This site poses two chemical problems at once. A helix rich in leucine, isoleucine and phenylalanine presents a greasy surface to be covered, while a neighbouring strand presents polar backbone groups and charged side chains. The target is a winged helix-turn-helix transcriptional regulator from an unclassified Escherichia, possibly just one domain of it, and the binder is a nanobody.

Target: MNTELNFDDETGVLMFGKKSTRLSPKEAALFSSLMHKQQSDSILPRNELAQSVWGERWEVISNNNIQQLILQLRRKIDAVGGPVIIENIYKRGYKMTIHAQGAGNAIRRNLITRFVSLILNFI

Starting nanobody: QVQLVESGGGLVQAGGSLRLSCAASGRTSSILGDGWFRQAPGKERDIVAAIVVKSGRTYYADSVKGRFTISRDNAKNTVYLQMNSLKPEDTAVYYCNALVALPEPNEYETSWGQGTQVTVSS

Co-folded model of the target and the binder:
Amino acid sequence: MNTELNFDDETGVLMFGKKSTRLSPKEAALFSSLMHKQQSDSILPRNELAQSVWGERWEVISNNNIQQLILQLRRKIDAVGGPVIIENIYKRGYKMTIHAQGAGNAIRRNLITRFVSLILNFI
Amino acid sequence: QVQLVESGGGLVQAGGSLRLSCAASGRTSSILGDGWFRQAPGKERDIVAAIVVKSGRTYYADSVKGRFTISRDNAKNTVYLQMNSLKPEDTAVYYCNALVALPEPNEYETSWGQGTQVTVSS
């Protein structure tokens, strides 16, 4: 079993095994920020999350907006069967954990993800 | 599901030409695009060319631009790779892949063919 979660940050394509989906721009920004924190096993604080996704308007973003975006991202991850859990850490923020088979916890960009991105970008 | 069958491989001398075919069967109306890939001995599989069904737009790896042409017969659900000016470095197993839309919105699946051997002798 050499199946890894794959992500292309330029197009938002997320892939696991032979299944793929395309993240919205906001979902891709959220996933990228969670992925960066995951590399150091760190929590993505609420304010940092909001800044990464909504930019300079981050201060006016409600907790409900963030919760809805997290829900949308979880659904996309589940759709490809990705071995990823996004946990709400009460009063701290969100943390992503990768439970890949064989204890790997890297998210990669591979050849098939590039092919999927090419096709989806041009339809 | 979509099944893909490659054909047209063989042995050819450098400078020669071959045309590969990839015939699709099954849920072919859900195919969004096709790609040709190749895997040389001891190397990782690599993309060669891709084509989008609706728009007809194409992509080529730099190493094959100007020599290879991807095309698609939408009525037959068959994708082709015309390979001209072949070089020994083009020796590989050639695979086709299709990106298929699933019934759920924004969900996709890829399918591989079994491959066809292309050997280019000096």
């Amino acid at each position: 079993m050499n199946t890894e979660l794959n992500f292309d940050d330029e197009t938002g394509v997320l892939m696991f095994g032979k299944k793929s989906t395309r993240l919205s721009p906001k979902e891709a920004a959220l996933f990228s920020s969670l992925m960066h924190k995951q590399q150091s096993d760190s929590i993505l604080p609420r304010n940092e999350l909001a800044q990464s996704v909504w930019g300079e308007r981050w201060e006016v973003i409600s907790n409900n907006n963030i919760q809805q975006l997290i829900l949308q991202l979880r659904r996309k991850i589940d759709a490809v069967g990705g071995p990823v859990i996004i946990e709400n850490i009460y009063k701290r923020g969100y943390k992503m954990t990768i439970h890949a088979q064989g204890a790997g916890n890297a998210i990669r960009r591979n050849l098939i993800t590039r092919f999927v991105s090419l096709i989806l970008n041009f339809i | 599901q979509v099944q893909l069958v490659e054909s047209g491989g063989g042995l050819v001398q450098a400078g020669g030409s071959l045309r590969l075919s990839c015939a699709a069967s099954g849920r072919t109306s859900s195919i969004l695009g096709d790609g040709w890939f190749r895997q040389a001995p001891g190397k990782e599989r690599d993309i060669v060319a891709a084509i989008v069904v609706k728009s007809g737009r194409t992509y080529y790896a730099d190493s094959v631009k100007g020599r290879f042409t991807i095309s698609r017969d939408n009525a037959k659900n068959t994708v082709y790779l015309q390979m001209n000016s072949l070089k020994p470095e083009d020796t590989a197993v050639y695979y086709c892949n299709a990106l298929v839309a699933l019934p759920e919105p924004n969900e996709y699946e890829t399918s591989w063919g079994q491959g066809t051997q292309v050997t280019v002798s000096s």

Numbering runs sequentially along each chain, not by an antibody scheme. Nothing here is measured in a lab: the structures are predicted, and each outcome is a model's judgement of the interface.

At the start, the nanobody's framework, CDR2 and Leu99 of CDR3 cover the target from Leu111 to Ile123, while CDR3 residues 106 to 110 run alongside target Lys18 to Arg22. A script makes each mutant from the working design, the best so far, and the two are then compared.

## Ala50→Val and Tyr108→Thr

Ala50→Val in CDR2 and Tyr108→Thr in CDR3 leave predicted affinity about level, and neither is kept. Valine extends alanine's contact with target Phe115 to Ile119. Threonine gives up tyrosine's contacts with target Thr21 and Leu120, and its backbone pairs with target Lys18 instead of Ser20. Binder Asn106 also loses its hydrogen bonds to target Thr21. Gains on the helix may offset losses along the strand.

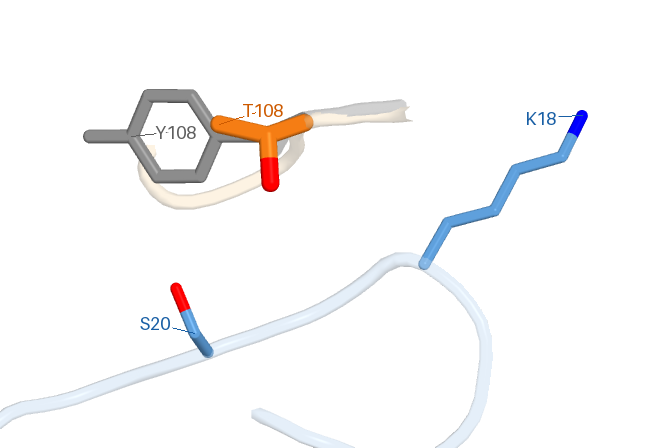
Tyr108→Thr near target Lys18 and Ser20, with the old binder laid onto the new pose, the old side chain gray, the new one orange and target residues blue. Throughout, dashed lines are the polar contacts of just the one model drawn; only those that persist from model to model count as bonds in the text.

## Lys54→Ser and Thr110→Asn

With Lys54→Ser in CDR2 and Thr110→Asn in CDR3, predicted affinity rises sharply, and this mutant becomes the working design. Position 54 has no consistent contact before or after, and position 110 keeps its backbone hydrogen bond with target Lys18. Binder Arg45 and Leu99 lose touch with target Leu111 and Phe115, respectively. The contacts do not explain the gain, and neither mutation can be credited alone.

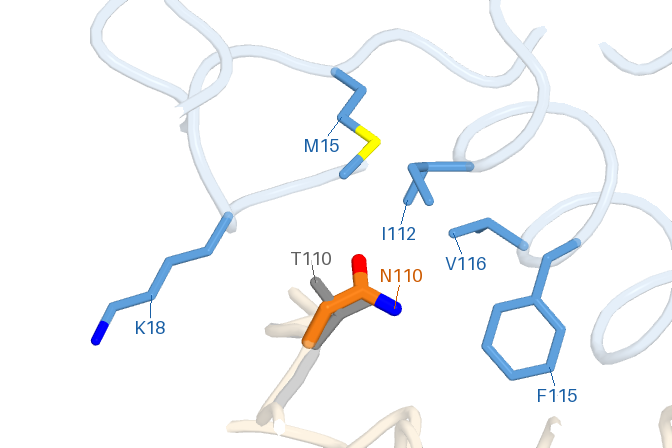
Thr110→Asn among target Met15, Lys18, Ile112, Phe115 and Val116.

## Gly33→Ser and Tyr108→Arg

The mutant carrying Gly33→Ser in CDR1 and Tyr108→Arg comes out far behind in the prediction and is dropped. It cannot be placed reliably, so its contacts are unknown. In the working design, Gly33 grazes target Phe115 and Ile119, and Tyr108 lies against target Thr21 and Leu120. Either a hydroxyl or a positive charge could be unwelcome beside the hydrophobic helix.

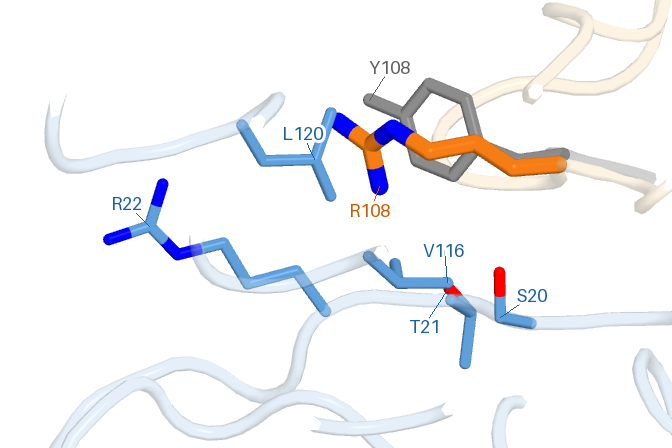
Tyr108→Arg laid onto the earlier design's pose, near target Ser20, Thr21, Arg22 and Leu120.

## Asn106→Gly and Asn110→Leu

Together, Asn106→Gly and Asn110→Leu in CDR3 are predicted to impair binding severely, so both asparagines stay. Asn106 hydrogen-bonds to target Thr21 and the backbone of Arg22, while Asn110 pairs with the backbone of target Lys18. The mutant yields no trustworthy pose, but altering both ends of this segment may loosen it from the strand.

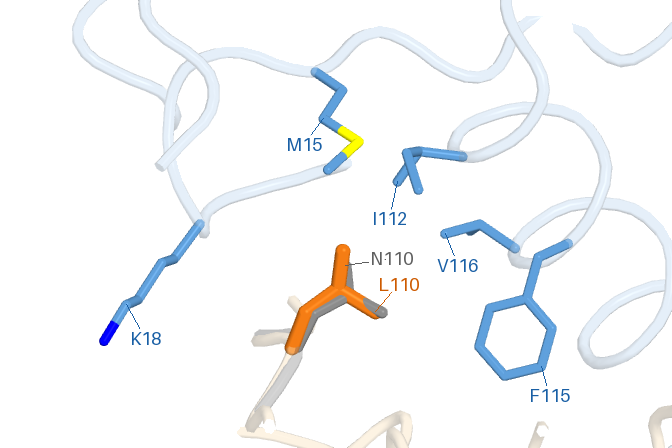
Asn110→Leu beside target Met15, Lys18, Ile112 and Phe115.

## Leu32→Ile and Gly33→Phe

Leu32→Ile with Gly33→Phe makes the nanobody far less likely to bind, by the model, and the pair is discarded. Both original CDR1 residues only skim the helix, Leu32 at target Ile119 and Leu120, Gly33 at target Phe115 and Ile119. The mutant's placement is uncertain. A ring may not fit where glycine sits, though the branching of isoleucine could also contribute.

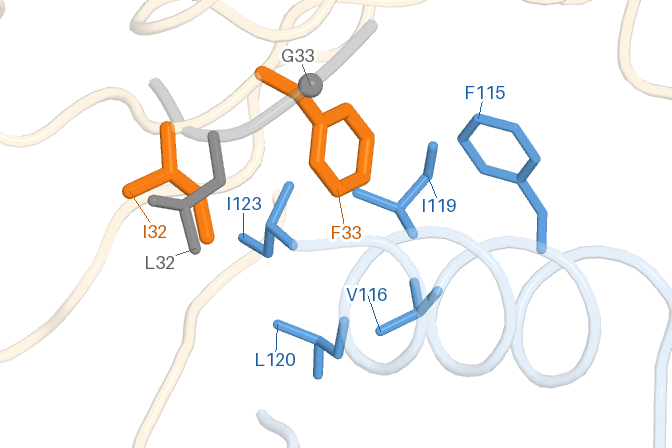
Leu32→Ile and Gly33→Phe with target Phe115, Ile119, Leu120 and Ile123.

## Asn106→Gly and Asn110→Thr

Combining Asn106→Gly with the reversion Asn110→Thr is expected to hurt badly, and the working design stands. Glycine keeps a backbone hydrogen bond to target Thr21 but loses the side-chain bonds to Thr21 and Arg22. Thr110 touches target Ile112 instead of pairing with Lys18. A new salt bridge from binder Asp46 to target Arg114 apparently cannot make up for the lost strand bonds.

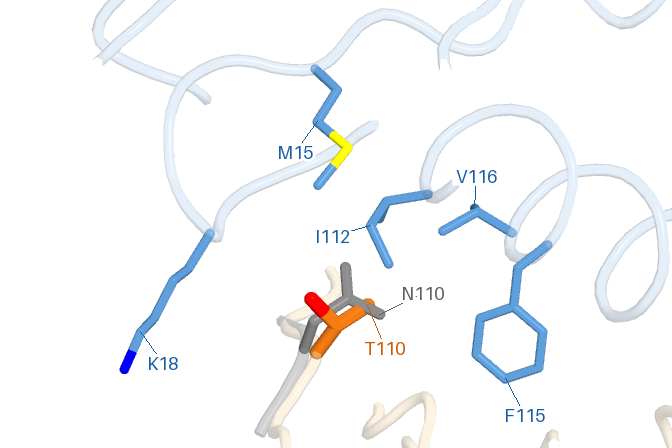
Asn110→Thr near target Met15, Lys18, Ile112 and Val116.

## Asn106→Gly

With Asn106→Gly alone, predicted affinity falls steeply, so asparagine is retained. The backbone bond to target Thr21 again survives, while the amide's bonds to Thr21 and the Arg22 backbone vanish. Binder Ser55 gains a hydrogen bond to the backbone of target Phe122. This mutation suffices for a large loss, probably because it removes a polar anchor and makes the loop more flexible.

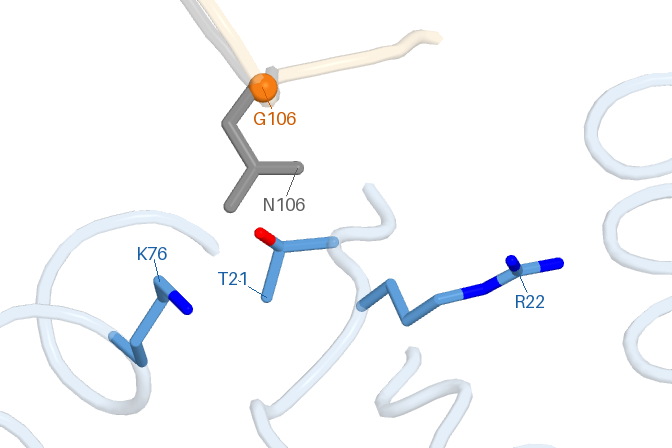
Asn106→Gly with target Thr21, Arg22 and Lys76.

## Gly33→Leu

Gly33→Leu comes out far behind in the prediction and is set aside. Glycine's light contact with target Phe115 and Ile119 gives way to a complex the model cannot settle. Leucine suits those neighbours chemically, so the likelier difficulty is a lack of room, or a backbone shape that needs glycine.

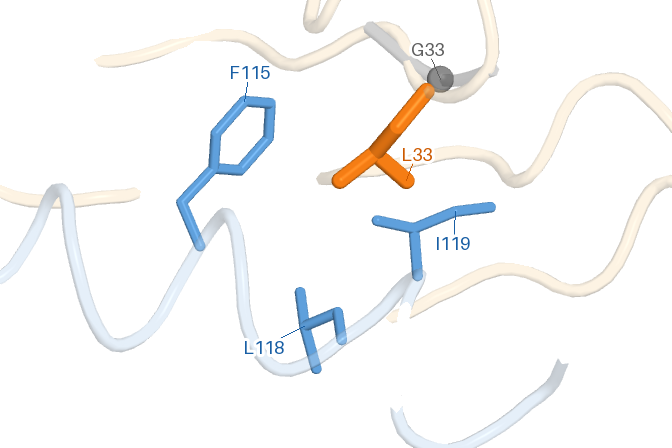
Gly33→Leu beside target Phe115, Leu118 and Ile119.

## Tyr108→Leu and Glu109→Ser

Tyr108→Leu and Glu109→Ser in CDR3 are predicted to impair binding greatly, and neither goes forward. Leu108 loses the tyrosine's contacts with target Thr21 and Leu120 and switches backbone partner from Ser20 to Lys18. Ser109 hardly reaches target Lys18, against which glutamate rests, and binder Leu99 leaves target Leu120. The Thr108 mutant makes the same backbone switch without a net penalty, so losing the acid beside the lysine may matter, though that is not isolated.

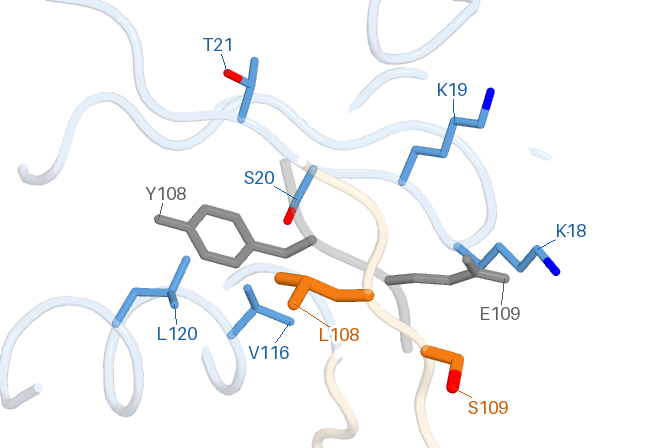
Tyr108→Leu and Glu109→Ser with target Lys18, Ser20, Thr21 and Leu120.

## Gly33→Ile

After Gly33→Ile, the nanobody is much less likely to bind, by the model, and glycine stays. No dependable pose emerges to show new contacts near target Phe115 and Ile119. Isoleucine behaves as leucine does, supporting the inference that this position has little tolerance for a side chain.

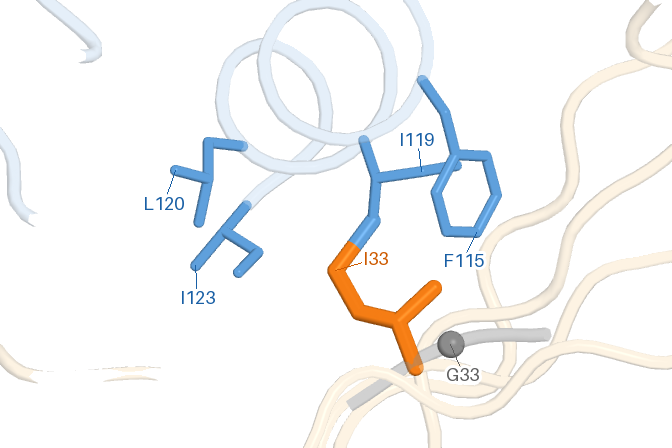
Gly33→Ile near target Phe115, Ile119, Leu120 and Ile123.

## Asp34→Met

Asp34→Met in CDR1 makes no clear difference to predicted affinity and is not adopted. Aspartate brushes target Phe115 and Ile119, and methionine brushes only Phe115. The hydrophobic side chain seems to bury too little of the helix to matter.

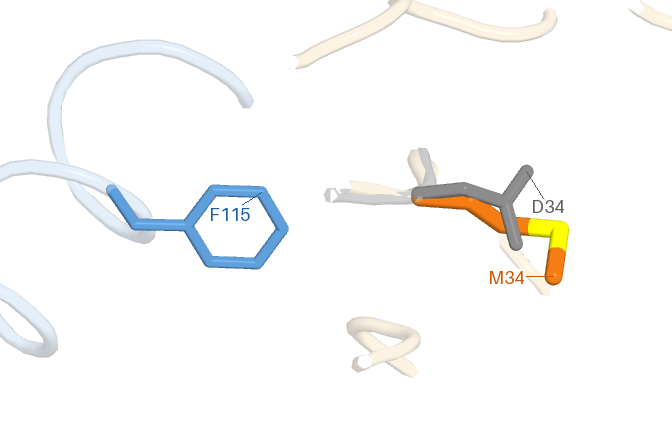
Asp34→Met beside target Phe115.

## Asp34→Asn and Thr58→Tyr

Asp34→Asn paired with Thr58→Tyr in CDR2 is expected to hurt, leaving the working design unchanged. Asn34 keeps the same faint contact with target Phe115 and Ile119, and neither residue at 58 engages the target consistently. Binder Phe37 loses contact with target Ile112, which suggests an indirect effect without identifying the mutation responsible.

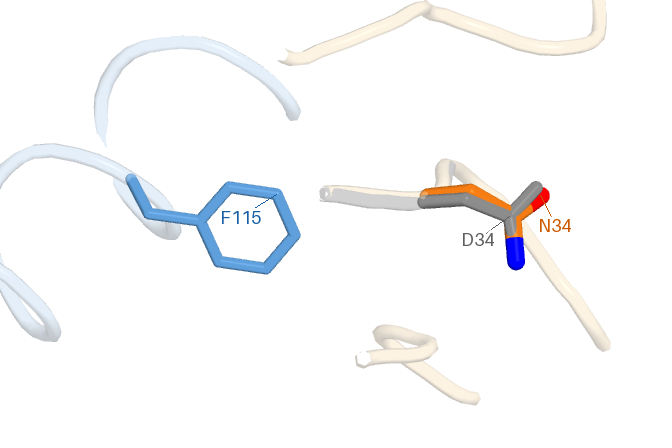
Asp34→Asn next to target Phe115.

## Glu107→Met

Glu107→Met in CDR3 is predicted to improve binding and enters the working design. Glutamate rests against target Ala79, whereas methionine reaches both Ala79 and Val80. A flexible, uncharged side chain plausibly suits this small nonpolar patch because it avoids the cost of stripping water from a carboxylate.

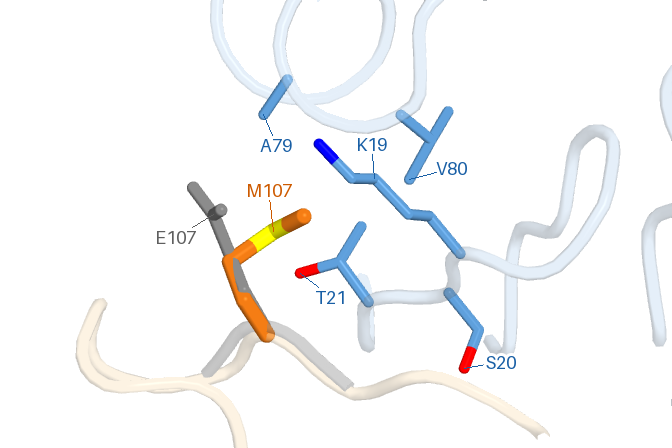
Glu107→Met with target Lys19, Ser20, Thr21, Ala79 and Val80.

## Arg57→Lys and Tyr108→Phe

Arg57→Lys in CDR2 plus Tyr108→Phe comes out about even in the prediction, and the mutant is not kept. Lysine preserves the contact with target Phe122. Phenylalanine retains the backbone bond to target Ser20 and the contact with Leu120, and adds Thr21. Meanwhile, binder Val52 and Met107 lose target Ile123 and Val80, respectively. The tyrosine hydroxyl appears dispensable.

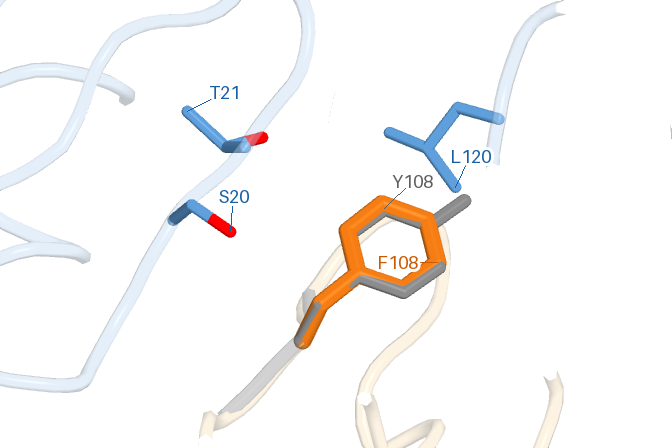
Tyr108→Phe beside target Ser20, Thr21 and Leu120.

## Leu99→Phe

With Leu99→Phe in CDR3, predicted affinity holds roughly steady, so leucine remains. Both side chains cover target Val116, Ile119 and Leu120. The ring adds target Phe115, but binder Val52 loses target Ile123. Leucine may already supply most of the useful burial here.

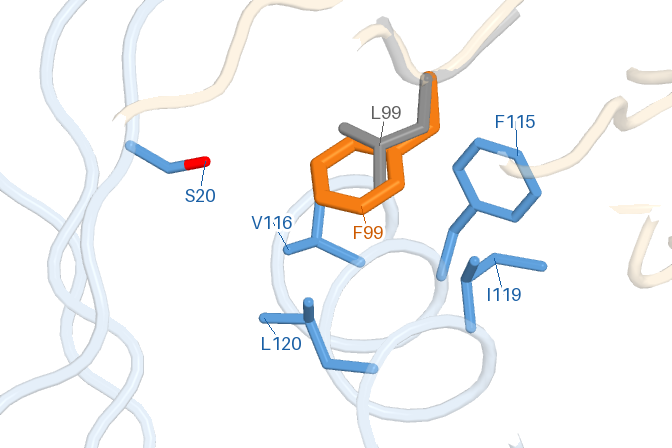
Leu99→Phe among target Phe115, Val116, Ile119 and Leu120.

## Leu32→Met and Arg57→Lys

Leu32→Met together with Arg57→Lys comes out ahead in the prediction, and both are carried forward. Leucine only skirts target Ile119, Leu120 and Ile123, while methionine settles against Leu120. Position 57 loses its contact with target Phe122, and binder Val52 loses target Phe122 and Ile123. Methionine's longer reach is a plausible source of the gain, but it is not tested alone.

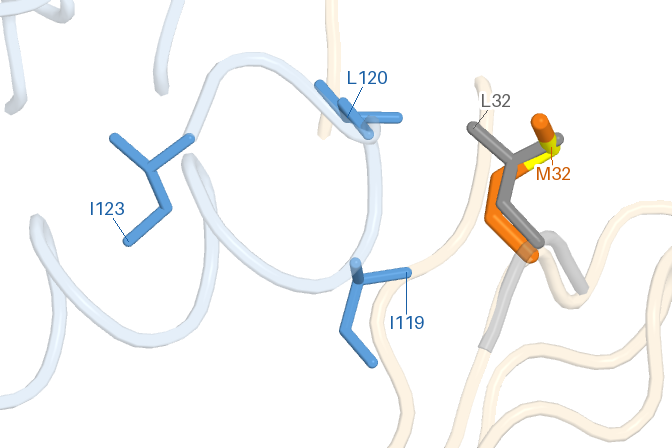
Leu32→Met near target Ile119, Leu120 and Ile123.

## Met32→Tyr and Asp34→Asn

When Met32→Tyr and Asp34→Asn are combined, predicted affinity falls, and neither is retained. Tyrosine trades methionine's contact with target Leu120 for one with Ile123, while position 34 stays at the fringe of target Phe115 and Ile119. Leaving Leu120 may be costly, but Asp34→Asn also appears in an earlier mutant that falls behind, so either could be responsible.

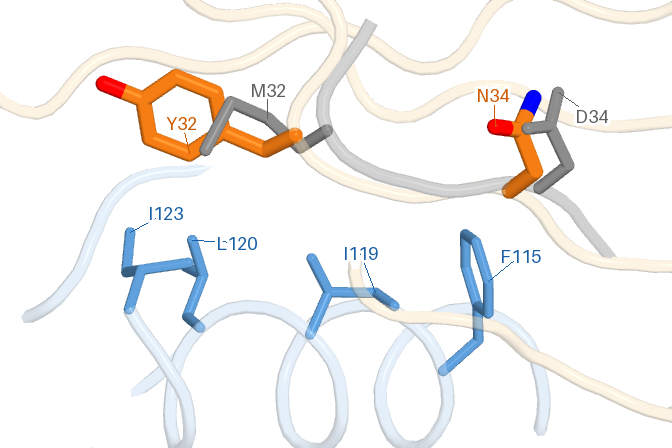
Met32→Tyr and Asp34→Asn with target Phe115, Ile119, Leu120 and Ile123.

## The final design

The best design overall carries Leu32→Met, Lys54→Ser, Arg57→Lys, Glu107→Met and Thr110→Asn. It comes out far ahead of the start in the prediction, with a confidently modelled interface.

Final nanobody: QVQLVESGGGLVQAGGSLRLSCAASGRTSSIMGDGWFRQAPGKERDIVAAIVVSSGKTYYADSVKGRFTISRDNAKNTVYLQMNSLKPEDTAVYYCNALVALPEPNMYENSWGQGTQVTVSS

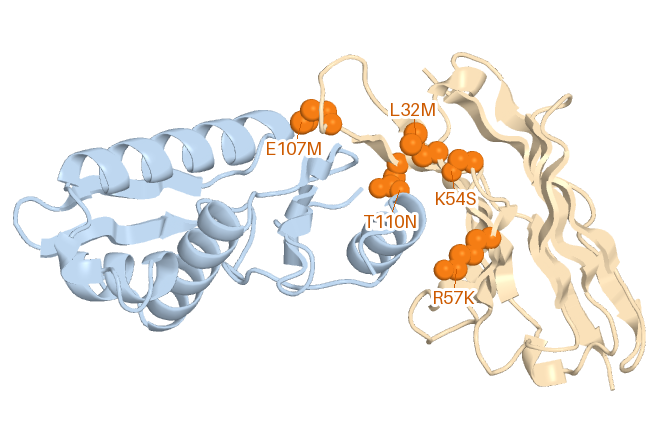
The whole final complex, with the target pale blue, the binder pale orange and side chains that differ from the start as orange spheres.

## What this target wants

The predictions favor hydrophobic cover for the helix alongside hydrogen bonds to the strand. Binder Phe37, Ile47, Ala50, Asn97 and Trp112 cover the patch formed by target Leu111, Ile112 and Phe115. Binder Met32, Val52, Tyr59 and Leu99 continue over target Val116 and Leu118 to Leu120. Leucine and phenylalanine serve about equally at binder position 99.

In CDR3, the predictions favor asparagine at 106, bonded to target Thr21 and Arg22, and methionine over glutamate at 107, facing target Ala79. Single mutations support both choices. An aromatic residue at 108 preserves backbone pairing with target Ser20, while binder Glu109 and Asn110 hold target Lys18 through a salt bridge and a backbone bond. The predicted gains from binder Ser54 with Asn110, and from Met32 with Lys57, are established only as pairs.

The clearest things to avoid in the binder, by the model, are glycine at 106 and a bulky replacement for Gly33, even a hydrophobic one. Asn34, Ser109 and arginine or leucine at 108 also warrant caution, although each is seen only alongside another mutation.